User: The target is the core-binding (CB) domain of the tyrosine recombinase XerC from Xanthomonas campestris pv. campestris.

Target sequence: DATLSAVEPFLAHLQIERQVSAHTLDAYRRDLAALIGWASAQGSEDVAQLDSAQLRKFVTAEHRRGLSPKSLQRRLSACRSYYAWLL

Starting minibinder: MSDEEIKRKFREILREVDGFDAEELMRLTEEVFEIMRGKPSLREQLRMLERTYRFFRRKLGKAKSPEGKREEVEKNKPFLKAIGRWVIDLLSR

Predicted complex (target, then binder):
């Protein structure tokens, strides 16, 4: 619960500044929650500090779970957008 | 203000925000920002959040109907909640 708090302001930014739909917000939330859950399982409690190698490991793990290449690309795009916002 | 006083105030705001009108929402958001401004460790977070708040203020000022104003206010309520949760989490580490 506390770790999801780190992405909620980004979701608000998407809604207010980029005016994305509720459906799009839900998709971003799910994608970032997956990243947070994976990072927590890896012992990384601060997703804002993940580097590119860790993100590649996440994508690999998601692929092993059976996500299609298109779904993986969407999820990675959501993650990149989050990190761009942090800068 | 102490970290515990800040967290208590933000929890109170989170409980009440759904009932805020536009003036209350703006006043309390700006008060939240003043509290954050007094904590150097929150400087980066504050900068990003103030940008989003400026977009809200601009959109609200341009809304011409009560429905449009209400829509912009409703978009900003989750934003204030998100700020509160984030700050409470950061101060709880």
């Amino acid at each position: 619960d506390a770790t999801l708090s780190a992405v909620e302001p980004f979701l608000a930014h998407l809604q207010i500044e980029r005016q994305v739909s509720a459906h799009t917000l839900d998709a971003y939330r799910r994608d970032l929650a997956a990243l947070i859950g994976w990072a927590s399982a890896q012992g990384s409690e601060d997703v804002a500090q993940l580097d590119s190698a860790q993100l590649r490991k996440f994508v690999t793990a998601e692929h092993r779970r059976g996500l299609s290449p298109k779904s993986l690309q969407r999820r990675l795009s959501a993650c990149r957008s989050y990190y761009a916002w942090l800068l | 203000m102490s970290d515990e006083e800040i967290k208590r105030k933000f929890r109170e705001i989170l409980r009440e925000v759904d009932g805020f009108d536009a003036e209350e929402l703006m006043r309390l958001t700006e008060e939240v920002f003043e509290i954050m401004r007094g904590k150097p460790s929150l400087r980066e977070q504050l900068r990003m959040l103030e940008r989003t708040y400026r977009f809200f203020r601009r959109k609200l000022g341009k809304a011409k109907s009560p429905e449009g104003k209400r829509e912009e206010v409703e978009k900003n309520k989750p934003f204030l909640k998100a700020i509160g949760r984030w700050v409470i989490d950061l101060l709880s580490r």

Model: All structures and binding effects described here are computed predictions, not laboratory measurements.

User: How does the candidate F79M+R85P compare with the start?

Model: It comes out behind in the prediction. Neither design is placed reliably on the target, so contacts cannot explain why. Both substitutions lie in binder helix 4, which proline could distort, but their effects are not separated.

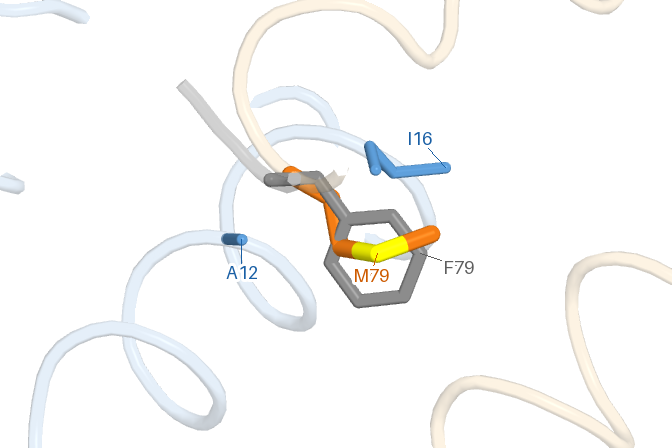
F79M with target Ala12 and Ile16, showing the old side chain in gray, the new one in orange and target residues in blue. These views use one predicted model apiece and draw its polar contacts as dashes; the text goes by what most predictions agree on, which may be fewer bonds.

User: What about F55Y+A82V?

Model: The pair is expected to hurt. It adds a hydroxyl to an aromatic ring in binder helix 3 and a branched side chain to helix 4, and the binding mode stays uncertain.

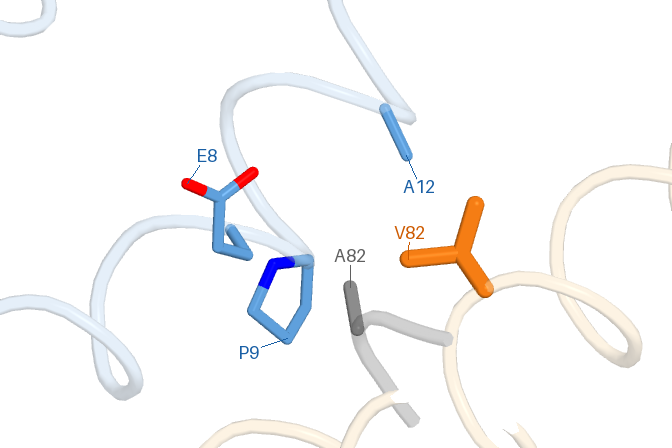
A82V with target Glu8, Pro9 and Ala12.

User: And M26E+D89E?

Model: This candidate underperforms the start in silico. Binder helix 2 gains a negative charge and an acidic side chain in helix 4 grows longer, with no dependable interface to interpret.

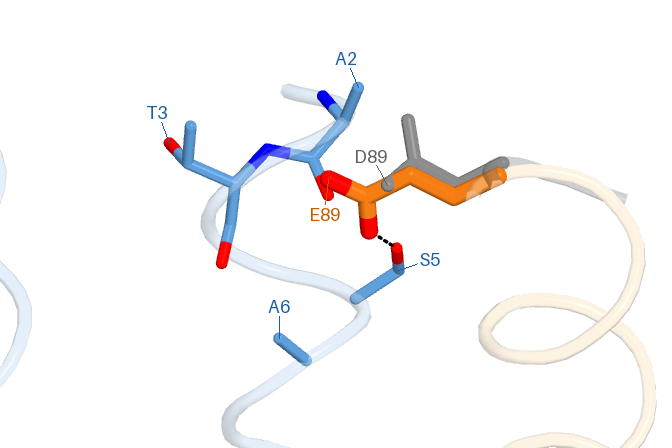
D89E with target Ala2, Thr3, Ser5 and Ala6.

User: What does K75R+W86Q do?

Model: It gives a predicted loss. Binder helix 4 keeps its positive charge at 75 and trades a large aromatic ring for a polar amide at 86. How it would dock remains unresolved.

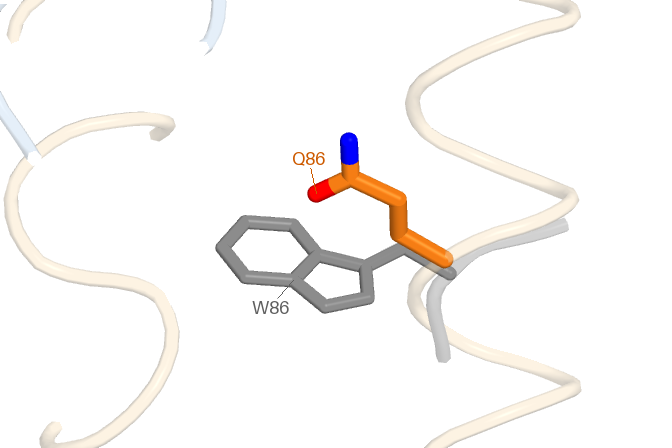
W86Q, with the old binder laid onto the new pose and no target residue close enough to draw.

User: How does F55I fare?

Model: It falls behind the start in the prediction. A branched aliphatic side chain replaces the ring in binder helix 3 without settling the binder onto the target.

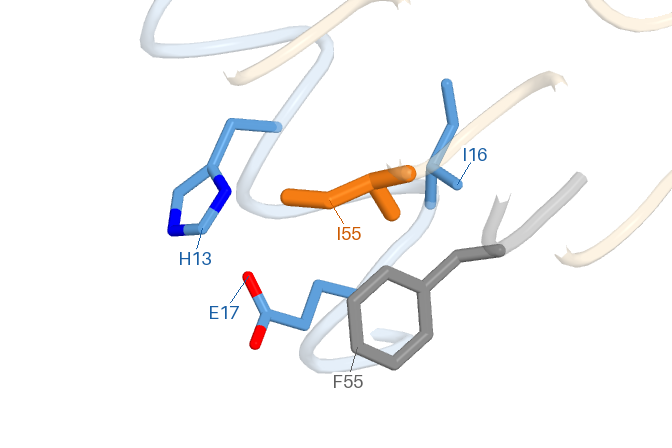
F55I with target His13, Ile16 and Glu17.

User: And K59Y+A82N?

Model: That is predicted to be damaging. Binder helix 3 loses a positive charge and helix 4 gains an amide, but the complex is too uncertain to suggest a cause.

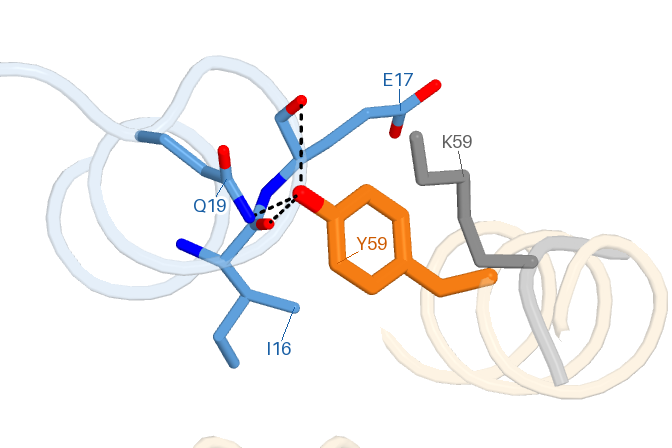
K59Y with target Ile16, Glu17 and Gln19, the old binder laid onto the new pose.

User: What happens with K75F?

Model: It underperforms in silico, so the start remains the current lead. Exchanging a charge for an aromatic ring in binder helix 4 produces no trustworthy placement.

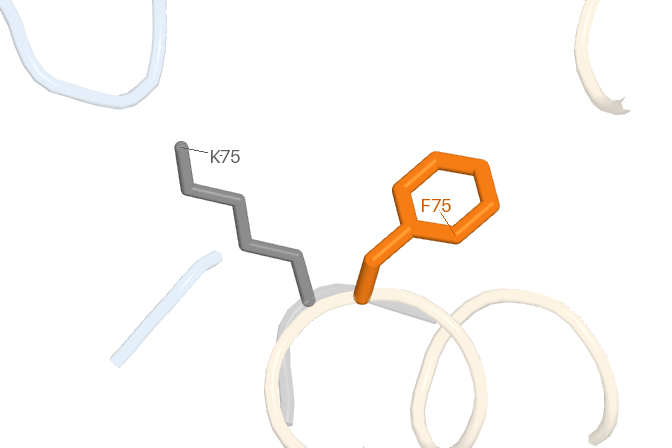
K75F, with the old binder laid onto the new pose and no target residue within drawing range.

User: What about M48P?

Model: It brings a large predicted gain and becomes the current lead. With Met48 the binder has no reliable placement, whereas Pro48, in helix 3, rests against target Trp85 and Leu86. Proline's compact ring often sits well against aromatic side chains, and its rigid backbone may also reshape the helix. Either could contribute, though proline is usually costly inside a helix.

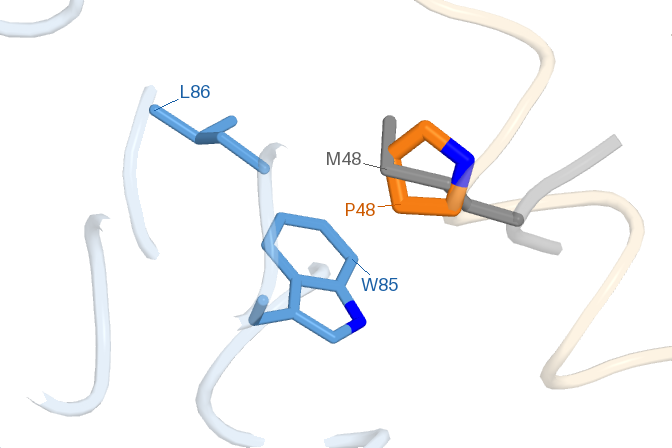
M48P with target Trp85 and Leu86.

User: With Pro48 carried forward, what does K75F+A82Y do?

Model: It causes a large predicted loss. In the current lead, binder Lys75 grazes target Ile16 and Gln19, and binder Ala82 fits against target Glu8 and Pro9. The candidate no longer docks convincingly. Tyrosine may be too bulky for the space alanine occupies, although Phe75 could share the blame.

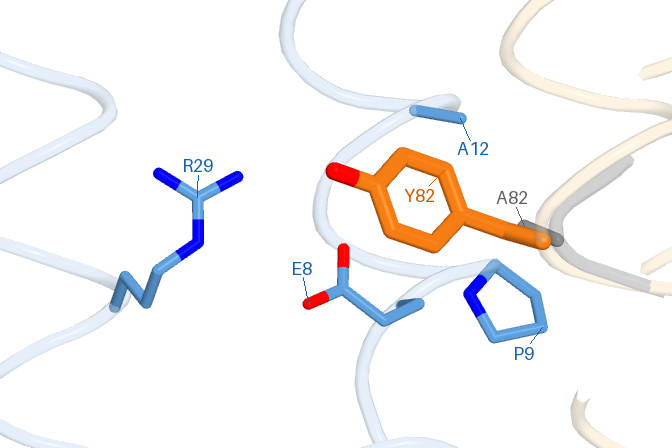
A82Y with target Glu8, Pro9, Ala12 and Arg29, the variant laid onto the earlier design's pose.

User: How about L14I+E44R?

Model: The pair is expected to help, and both substitutions join the current lead. Binder position 14, in helix 1, has no lasting target contact before or after. Neither does Glu44 in helix 3, but Arg44, with its long reach and hydrogen-bond donors, bonds to target Gln49.

Elsewhere, binder Arg47 gains a hydrogen bond to the backbone of target Leu87. Binder Thr52 switches its hydrogen bonding from target Glu17 to His13 and Trp85, while binder Phe55 leaves target Ile16. Arg44 is the more obvious contributor, but no candidate isolates it.

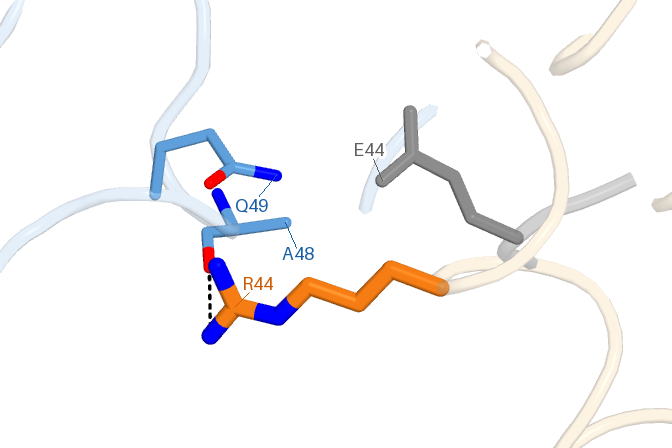
E44R with target Ala48 and Gln49.

User: What is the effect of W86F?

Model: It is predicted to be severely damaging. In binder helix 4, Phe86 meets the same target residues as Trp86: Ser5, Ala6 and Pro9. Elsewhere, hydrogen bonds vanish from binder Thr52 to target Trp85, and from binder Arg47 and Lys59 to the target backbone at Leu87 and Ile16, respectively. Thr52 returns to target Glu17, and binder Phe55 and Asn76 settle against target Ile16. The larger tryptophan ring plausibly holds the binder in a better orientation.

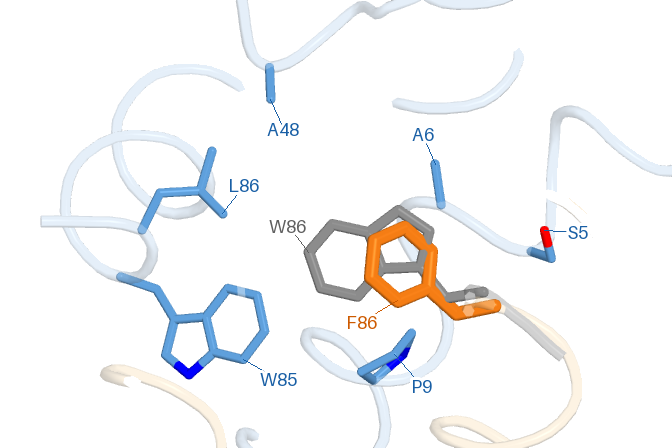
W86F with target Ser5, Ala6, Pro9, Ala48, Trp85 and Leu86.

User: And D89F?

Model: It comes out behind in the prediction. Asp89, in binder helix 4, lies against target Ser5 and hydrogen-bonds to it. Phe89 cannot form that bond and touches target Ala2 instead. Binder Arg47, Thr52 and Lys59 also lose their respective bonds to target Leu87, His13 and Ile16, with Thr52 turning to target Glu17. New packing by binder Leu49 on target Pro9 and binder Phe55 on target Ile16 apparently fails to compensate.

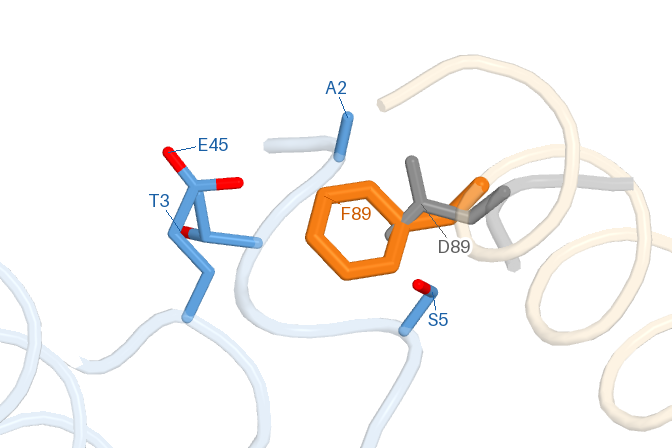
D89F with target Ala2, Thr3, Ser5 and Glu45.

User: How does F55I+P78V do?

Model: It outperforms the current lead in silico, and both substitutions are kept. Binder Phe55 lies against target His13 and Glu17, whereas Ile55 meets target Ile16, a natural aliphatic partner. Binder position 78, in helix 4, only brushes target Ala12 with either side chain. Binder Lys75 now presses against target Gln15 and Ile16, while binder Arg47 loses its bond to the backbone of target Leu87.

Since F55I alone is a predicted loss in the starting design, this gain may come from Val78, from the pairing, or from Ile55 having an established interface to work in.

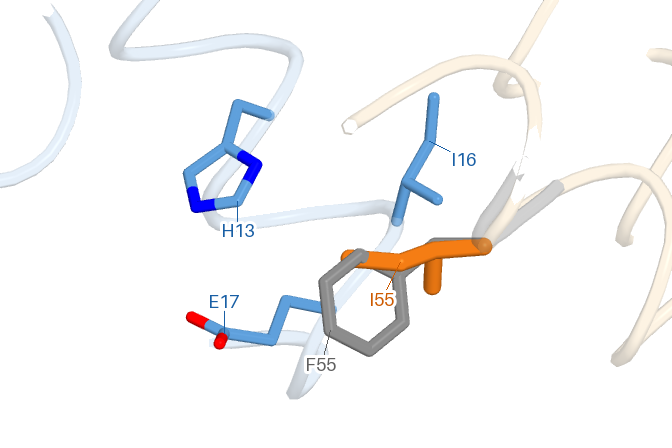
F55I with target His13, Ile16 and Glu17.

User: What about M26I?

Model: It is predicted to be tolerated, with essentially no change, and is not carried forward. Neither side chain at this site in binder helix 2 consistently reaches the target, which fits a neutral result.

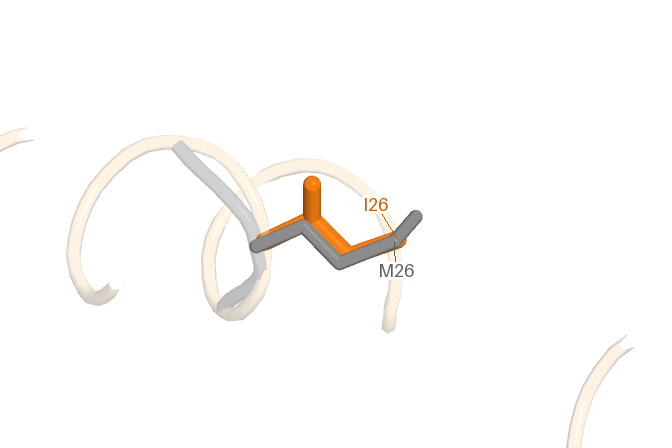
M26I, with no target residue near enough to draw.

User: What does F56D do?

Model: It is expected to hurt badly. Both Phe56 and Asp56, in binder helix 3, contact target Ile16, so the partner alone does not explain the drop. Chemistry may: aspartate offers little nonpolar surface, and shielding its charge from water beside isoleucine is costly.

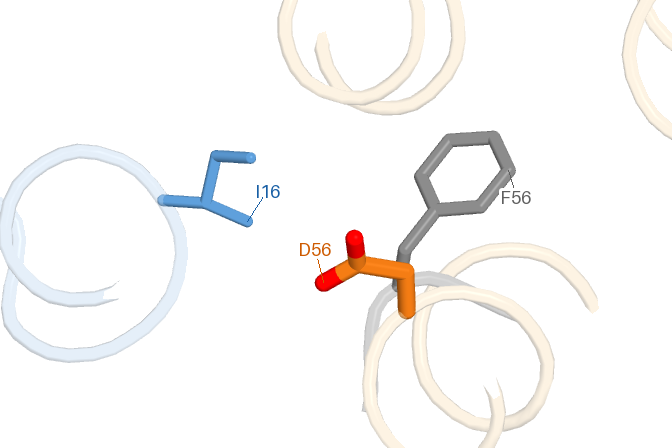
F56D with target Ile16.

User: And F79I+A82E?

Model: This candidate comes out far behind in the prediction. In helix 4 of the current lead, Phe79 covers target Pro9, Ala12 and Ile16, while Ala82 tucks against target Glu8 and Pro9. After the substitutions, no reliable binding mode remains. Isoleucine may cover that nonpolar patch poorly, and glutamate may crowd or repel target Glu8, but the effects cannot be separated.

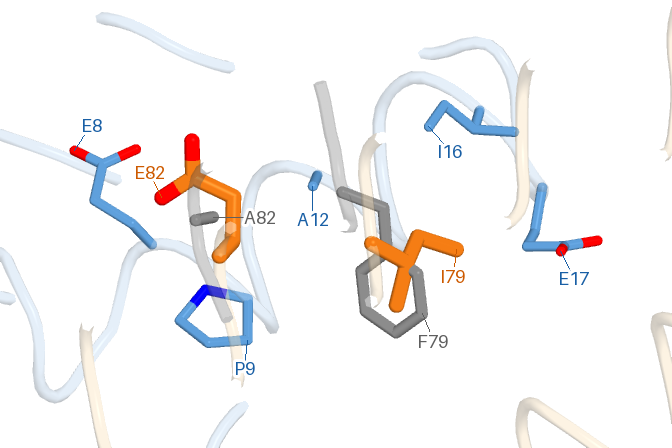
F79I+A82E with target Glu8, Pro9, Ala12, Ile16 and Glu17.

User: How does N76L compare?

Model: It comes out about level in the prediction, so the current lead stands. Asn76, in binder helix 4, only skims target Ile16, and Leu76 makes no persistent contact. The hydrogen bond from binder Lys59 to the backbone of target Ile16 disappears at little apparent cost.

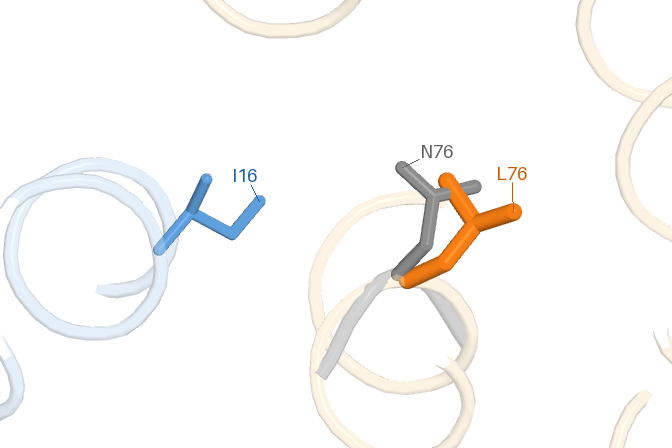
N76L with target Ile16.

User: Which design is best overall?

Model: The one carrying L14I+E44R+M48P+F55I+P78V, a large predicted gain over the start, with a confidently modelled interface.

Its sequence: MSDEEIKRKFREIIREVDGFDAEELMRLTEEVFEIMRGKPSLRRQLRPLERTYRIFRRKLGKAKSPEGKREEVEKNKVFLKAIGRWVIDLLSR

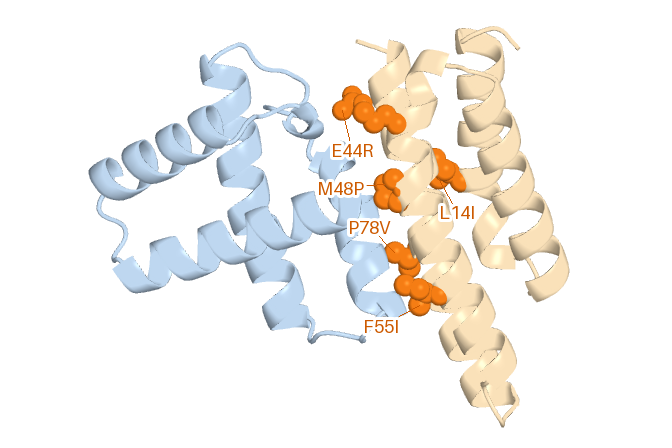
The whole final complex, with the target in pale blue, the binder in pale orange and side chains that differ from the start as orange spheres.

User: What does this target want from a binder?

Model: The predictions favor nonpolar packing by binder helices 3 and 4, supported by polar bonds. On helix 3, Pro48 against target Trp85 and Leu86 is the only substitution with a predicted gain on its own, and binder Leu49 joins it at Trp85. Target Ile16 is best met by hydrophobic side chains, here binder Ile55, Phe56 and Phe79. Along helix 4, the favored arrangement has small Ala82 against target Glu8 and Pro9, and broad Trp86 over target Ser5, Ala6 and Pro9.

Among the polar positions, binder Thr52 hydrogen-bonds to target His13 and Trp85, and binder Asp89 to target Ser5. Long, basic side chains supply the rest. In the final model, binder Arg44 forms a salt bridge with target Asp46, and binder Lys75 bonds to target Gln19. Binder Arg51 reaches the target backbone at Trp85 and Leu87, as binder Lys59 does at Ile16 and Glu17.

The predictions tolerate isoleucine at binder position 26 and leucine at 76, but argue against aspartate at 56 and phenylalanine at 86 or 89. They also suggest keeping Phe79 and avoiding larger side chains at 82, though that evidence comes only from paired substitutions.